# Side-chain swaps in a minibinder against a ModE family regulator

The target was a ModE family transcriptional regulator from a Bacteroidota bacterium.

Target sequence: MKRKEIRFRCWVDVDGERFFGPGPAQLLRLIEETGSISRAAQAMGMSYRKAWDIVDNVNTRGSKPFVIAQKGGQRGGGAQLTETGKKALVAYEKLAGKIEKIVRVEKALLKLI

Starting binder: SNGSFPSRADQEAALREYAERLGPAAAAERLEELLAVPEGDEAAHERLHRRFLEELKEVDANEDDDDWF

All structures and binding effects described here were predicted by computation, not measured in experiments.

## P6V/E17D/D60Y

In the starting design, the first template, binder Pro6 lay against target Trp52, Glu17 hydrogen-bonded to the target's Tyr48 backbone, and Asp60 formed a salt bridge with target Arg49. The candidate ranked worse and was dropped. Its placement was uncertain, and no single swap could be blamed.

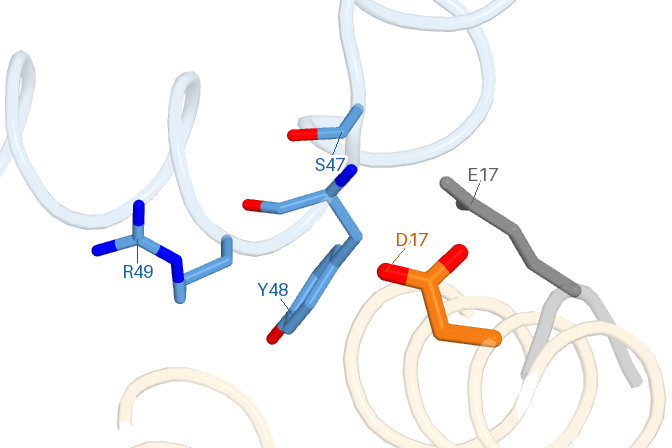
E17D overlaid on the template's pose near target Ser47, Tyr48 and Arg49, with the old side chain gray, the new one orange and target residues blue. Throughout, dashed lines are the polar contacts of just the one model drawn; the discussion ignores those that don't recur across predictions.

## W68V

Binder Trp68, in the C-terminal loop, rested on target Met44, Gly45, Met46 and Lys50. Valine scored about level with the template, which was retained. No reliable pose emerged to explain why losing so large a ring mattered so little.

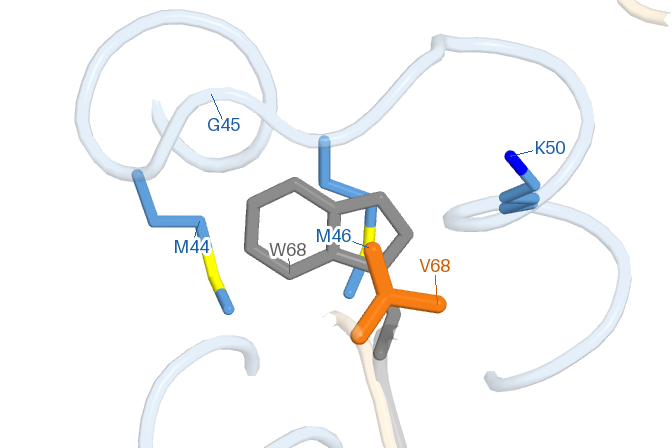
W68V beside target Met44, Gly45, Met46 and Lys50.

## A14S

Ala14, in the binder's first helix, touched target Tyr48. The swap was computed to be roughly neutral and was not kept. Serine is similarly small, though its contacts could not be assigned with confidence.

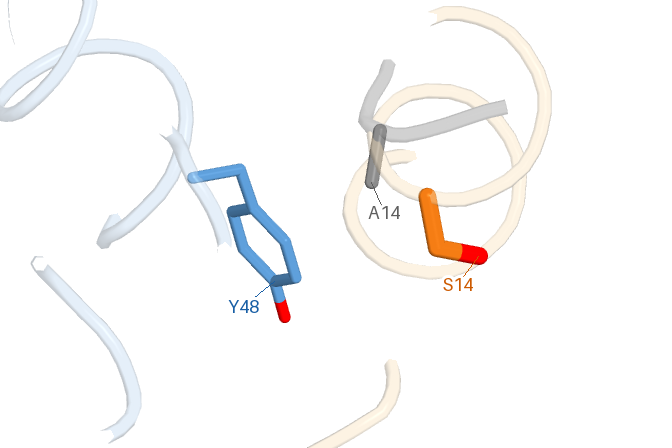
A14S beside target Tyr48.

## D60Y

This swap alone removed the charge that binder Asp60, in the third helix, paired with target Arg49. The ranking hardly moved, and the template stayed. The pose was uncertain, but the result suggested that the earlier triple swap's loss involved P6V or E17D.

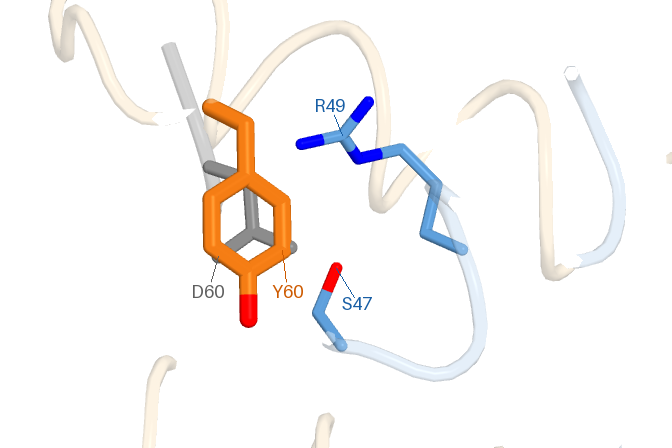
D60Y near target Ser47 and Arg49.

## E17F/L53K/D60T

Binder Glu17 bonded to the target's Tyr48 backbone, Leu53 leaned on target Trp52, and Asp60 paired with target Arg49. The candidate underperformed in silico and was set aside without a dependable pose. Lysine may have been a poor partner for the tryptophan ring, but the three effects were not separable.

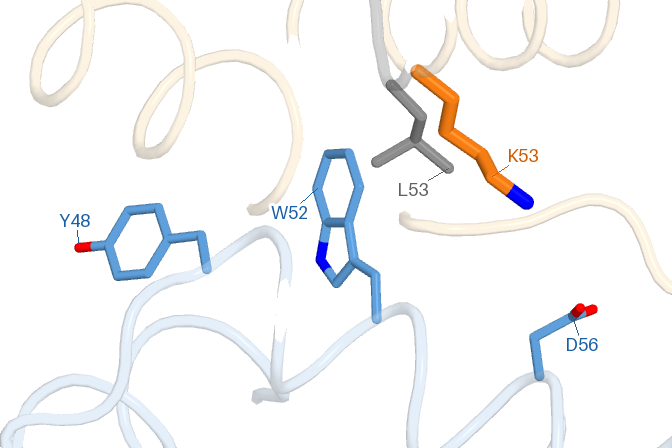
L53K near target Tyr48, Trp52 and Asp56.

## D10Y

Asp10, in the binder's first helix, hydrogen-bonded to target Ser36 and the Ser38 backbone. Tyrosine scored below the template and was rejected. Although its position was unresolved, a bulky ring probably could not replace a compact carboxylate at the start of this target helix.

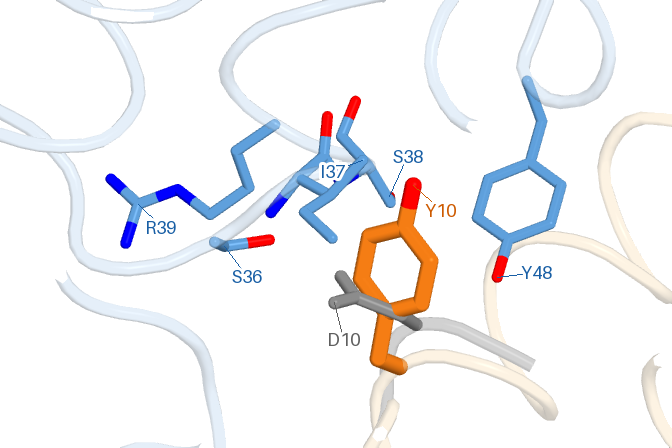
D10Y overlaid on the template's pose near target Ser36, Ile37, Ser38, Arg39 and Tyr48.

## A13E

Ala13, in the binder's first helix, only grazed target Ser38 and Gln42. The candidate ranked better and became the template. Glu13 lay against target Ser38 and hydrogen-bonded to Gln42, so its longer reach likely helped. Binder Tyr18 and Phe52 also gained contact with target Tyr48, Tyr18 bonding to its backbone, while binder Asp60 lost its salt bridge to target Arg49.

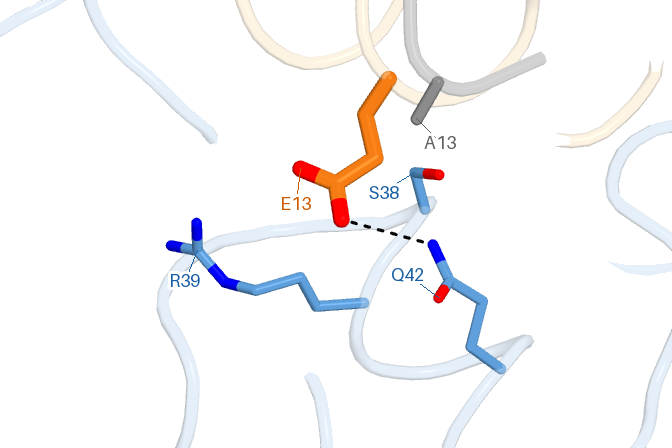
A13E beside target Ser38, Arg39 and Gln42.

## D60A

Binder Asp60 now merely brushed target Ser47. Alanine was computed to be strongly unfavorable and was discarded. No trustworthy pose resulted, and so slight a contact did not explain the loss.

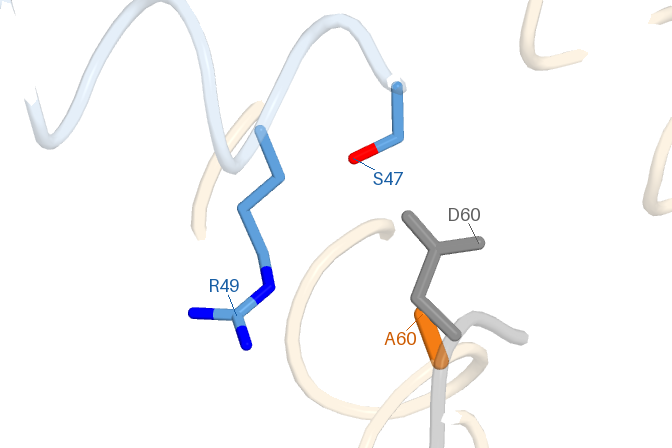
D60A overlaid on the template's pose near target Ser47 and Arg49.

## D10N

Binder Asp10 hydrogen-bonded to target Ser36 and the backbone of Ile37 and Ser38. The asparagine candidate ranked worse, leaving the template in place. Its pose was uncertain. Because both tyrosine and this near-isosteric amide fell short, the site probably favored a negative charge accepting bonds from backbone NH groups.

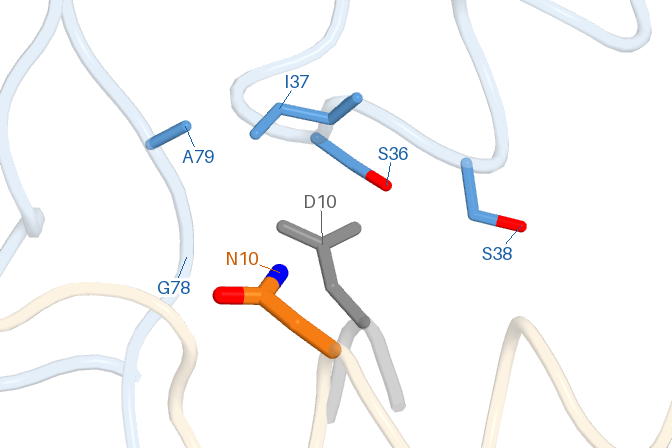
D10N overlaid on the template's pose near target Ser36, Ile37, Ser38, Gly78 and Ala79.

## E17Y/R51E

Binder Glu17 by now rested on target Gln42, while Arg51, in the third helix, had no lasting target contact. The pair outperformed the template by a wide margin in silico and was carried forward. Tyr17 still met target Gln42, and Glu51 remained uninvolved. Binder Leu56 lost contact with target Arg49, and binder Asp65 lost its salt bridge to target Lys50. A broader ring against the glutamine, or a more negative binder facing a basic target, may have helped, but neither swap was tested alone.

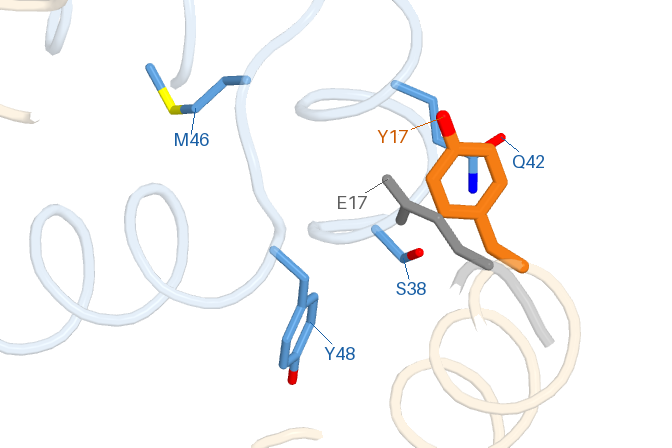
E17Y near target Ser38, Gln42, Met46 and Tyr48.

## D66T

Asp66, in the binder's C-terminal loop, formed a salt bridge with target Arg18. Threonine ranked about the same and was not adopted. Thr66 made no persistent contact, but neighboring binder Asp67 took over the salt bridge, which plausibly compensated.

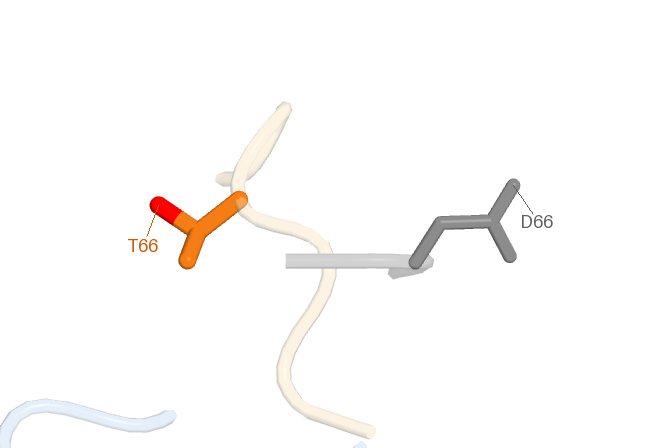
D66T with the template binder overlaid on the new pose, and no target residue close enough to be drawn.

## P6Y/S7N/N62G

In the binder's N-terminal loop, Pro6 touched target Trp52 and Ser7 hydrogen-bonded to the target's Gly78 backbone. Binder Asn62 had no stable target partner. This candidate scored above the template and replaced it. Tyr6 and Asn7 preserved those contacts, and Gly62 stayed free. Binder Ser4 gained a backbone-to-backbone hydrogen bond with target Ala69, while binder Phe5 exchanged contact with Ala69 for target Asp56. The loop may have settled more closely against the target's strand, though no individual swap could be credited.

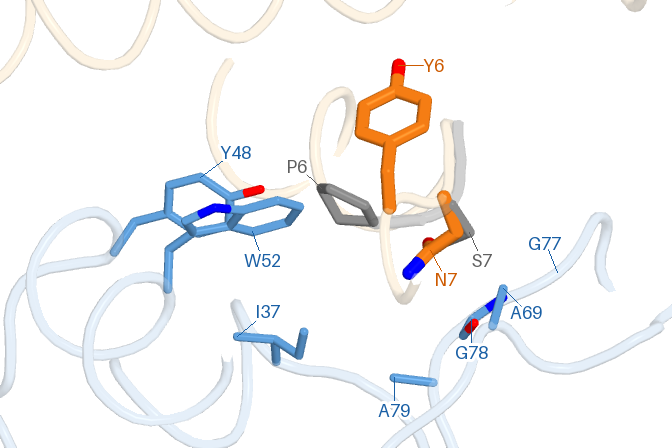
S7N and P6Y near target Ile37, Tyr48, Trp52, Ala69, Gly77, Gly78 and Ala79.

## D60T

Binder Asp60 still had only glancing contact with target Ser47. Threonine ranked far worse, yielded no reliable pose and was dropped. The contacts again offered no explanation. Since tyrosine had been tolerated in the starting design, any need for aspartate seemed to depend on the surrounding sequence.

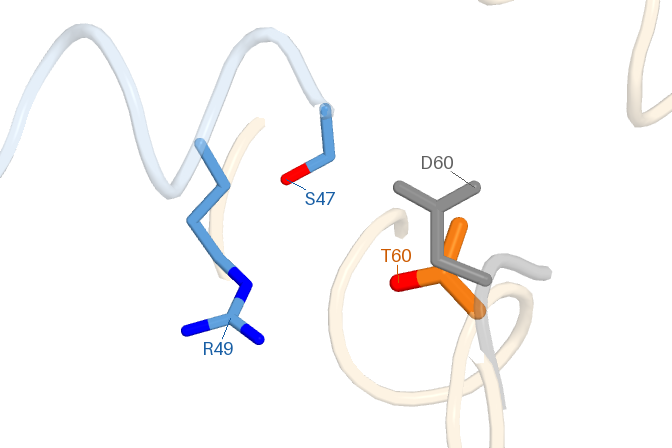
D60T overlaid on the template's pose near target Ser47 and Arg49.

## F5Y/E32R/F69Q

Binder Phe5 nestled among target Ile37, Trp52, Val55, Asp56, Val67 and Ile68. Glu32, in the second helix, lacked a steady contact. Terminal Phe69 lay against target Trp11, Arg18 through Gly21, and Pro24, and formed a backbone hydrogen bond with Gly23.

The combination scored far below the template and was abandoned. Tyr5 bonded to target Asp56 and reached Asn59 but left Ile37, while Arg32 found no partner. Gln69 kept only its target Arg18 contact and the backbone bond. Lost nonpolar packing probably outweighed the new bonds, including one from binder Asp64 to target Ser47.

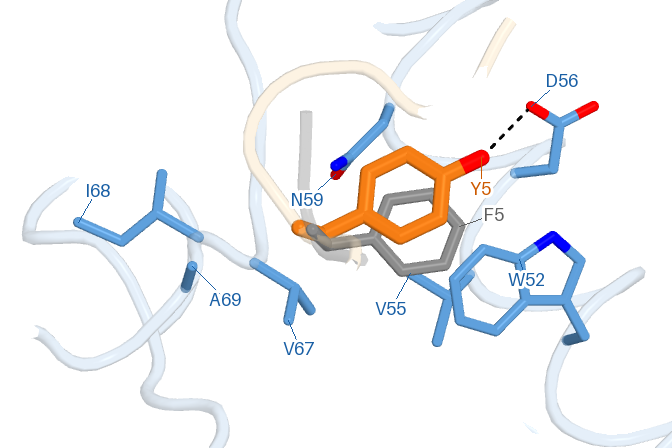
F5Y among target Trp52, Val55, Asp56, Asn59, Val67, Ile68 and Ala69.

## F5Y/F69Q

The same two binder phenylalanines, seated by target Trp52 and Phe19 respectively, were replaced with Glu32 left intact. The candidate underperformed severely in silico and was not kept, so the preceding loss did not require E32R. Tyr5 again bonded to target Asp56 but lost Ile37, Val67 and Ile68, and Gln69 only skimmed target Pro22. Both hydrophobic sites appeared poorly filled, although their shares of the loss were unknown.

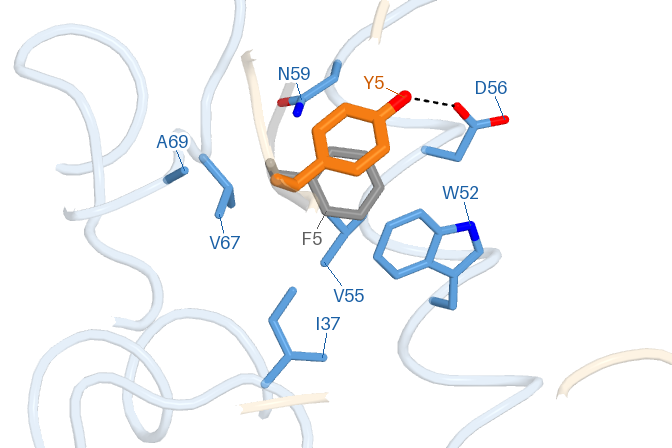
F5Y near target Ile37, Trp52, Val55, Asp56, Asn59, Val67 and Ala69.

## F5M

Only binder Phe5, in the pocket between the target's Trp52 helix and Val67 strand, was changed. The swap was computed to be highly unfavorable, and the template stood. Met5 retained target Ile37, Trp52, Val67 and Ile68 but lost Val55 and Asp56. Taken with the tyrosine candidates, this suggested a preference for a flat, wholly nonpolar ring.

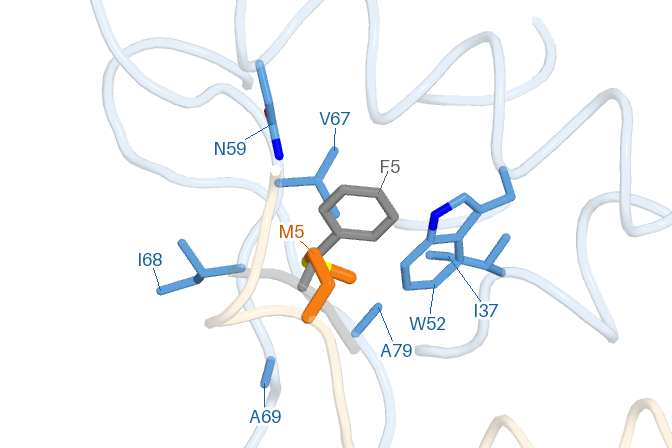
F5M among target Ile37, Trp52, Asn59, Val67, Ile68, Ala69 and Ala79.

## Resulting design and target preferences

The best design was the P6Y/S7N/N62G candidate, which also carried A13E and E17Y/R51E. It ranked far better than the start, and its interface was predicted with confidence.

Final binder: SNGSFYNRADQEEALRYYAERLGPAAAAERLEELLAVPEGDEAAHERLHREFLEELKEVDAGEDDDDWF

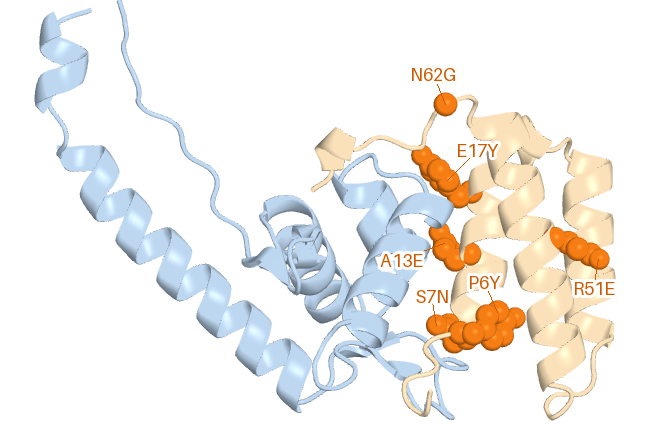
The final complex, with the target pale blue, the binder pale orange and side chains that differ from the start as orange spheres.

The predictions favored phenylalanine at binder position 5, filling the pocket beside target Trp52. They also favored Asp10 against target Ser36 through Ser38, and Glu13 reaching target Gln42. Tyr17 beside target Gln42 and Tyr6 on target Trp52 were supported only in combination with other swaps, as was keeping Phe69 on the hydrophobic patch around target Phe19. Binder Tyr18, His49, Phe52, Leu53 and Leu56 surrounded target Tyr48 with aromatic and aliphatic groups, though none was tested alone.

Binder positions 14, 66 and 68 tolerated the swaps tried. The predictions argued against methionine at position 5, introducing Tyr5 and Gln69 together, tyrosine or asparagine at position 10, and alanine or threonine at position 60, despite Asp60's minimal contact with the target.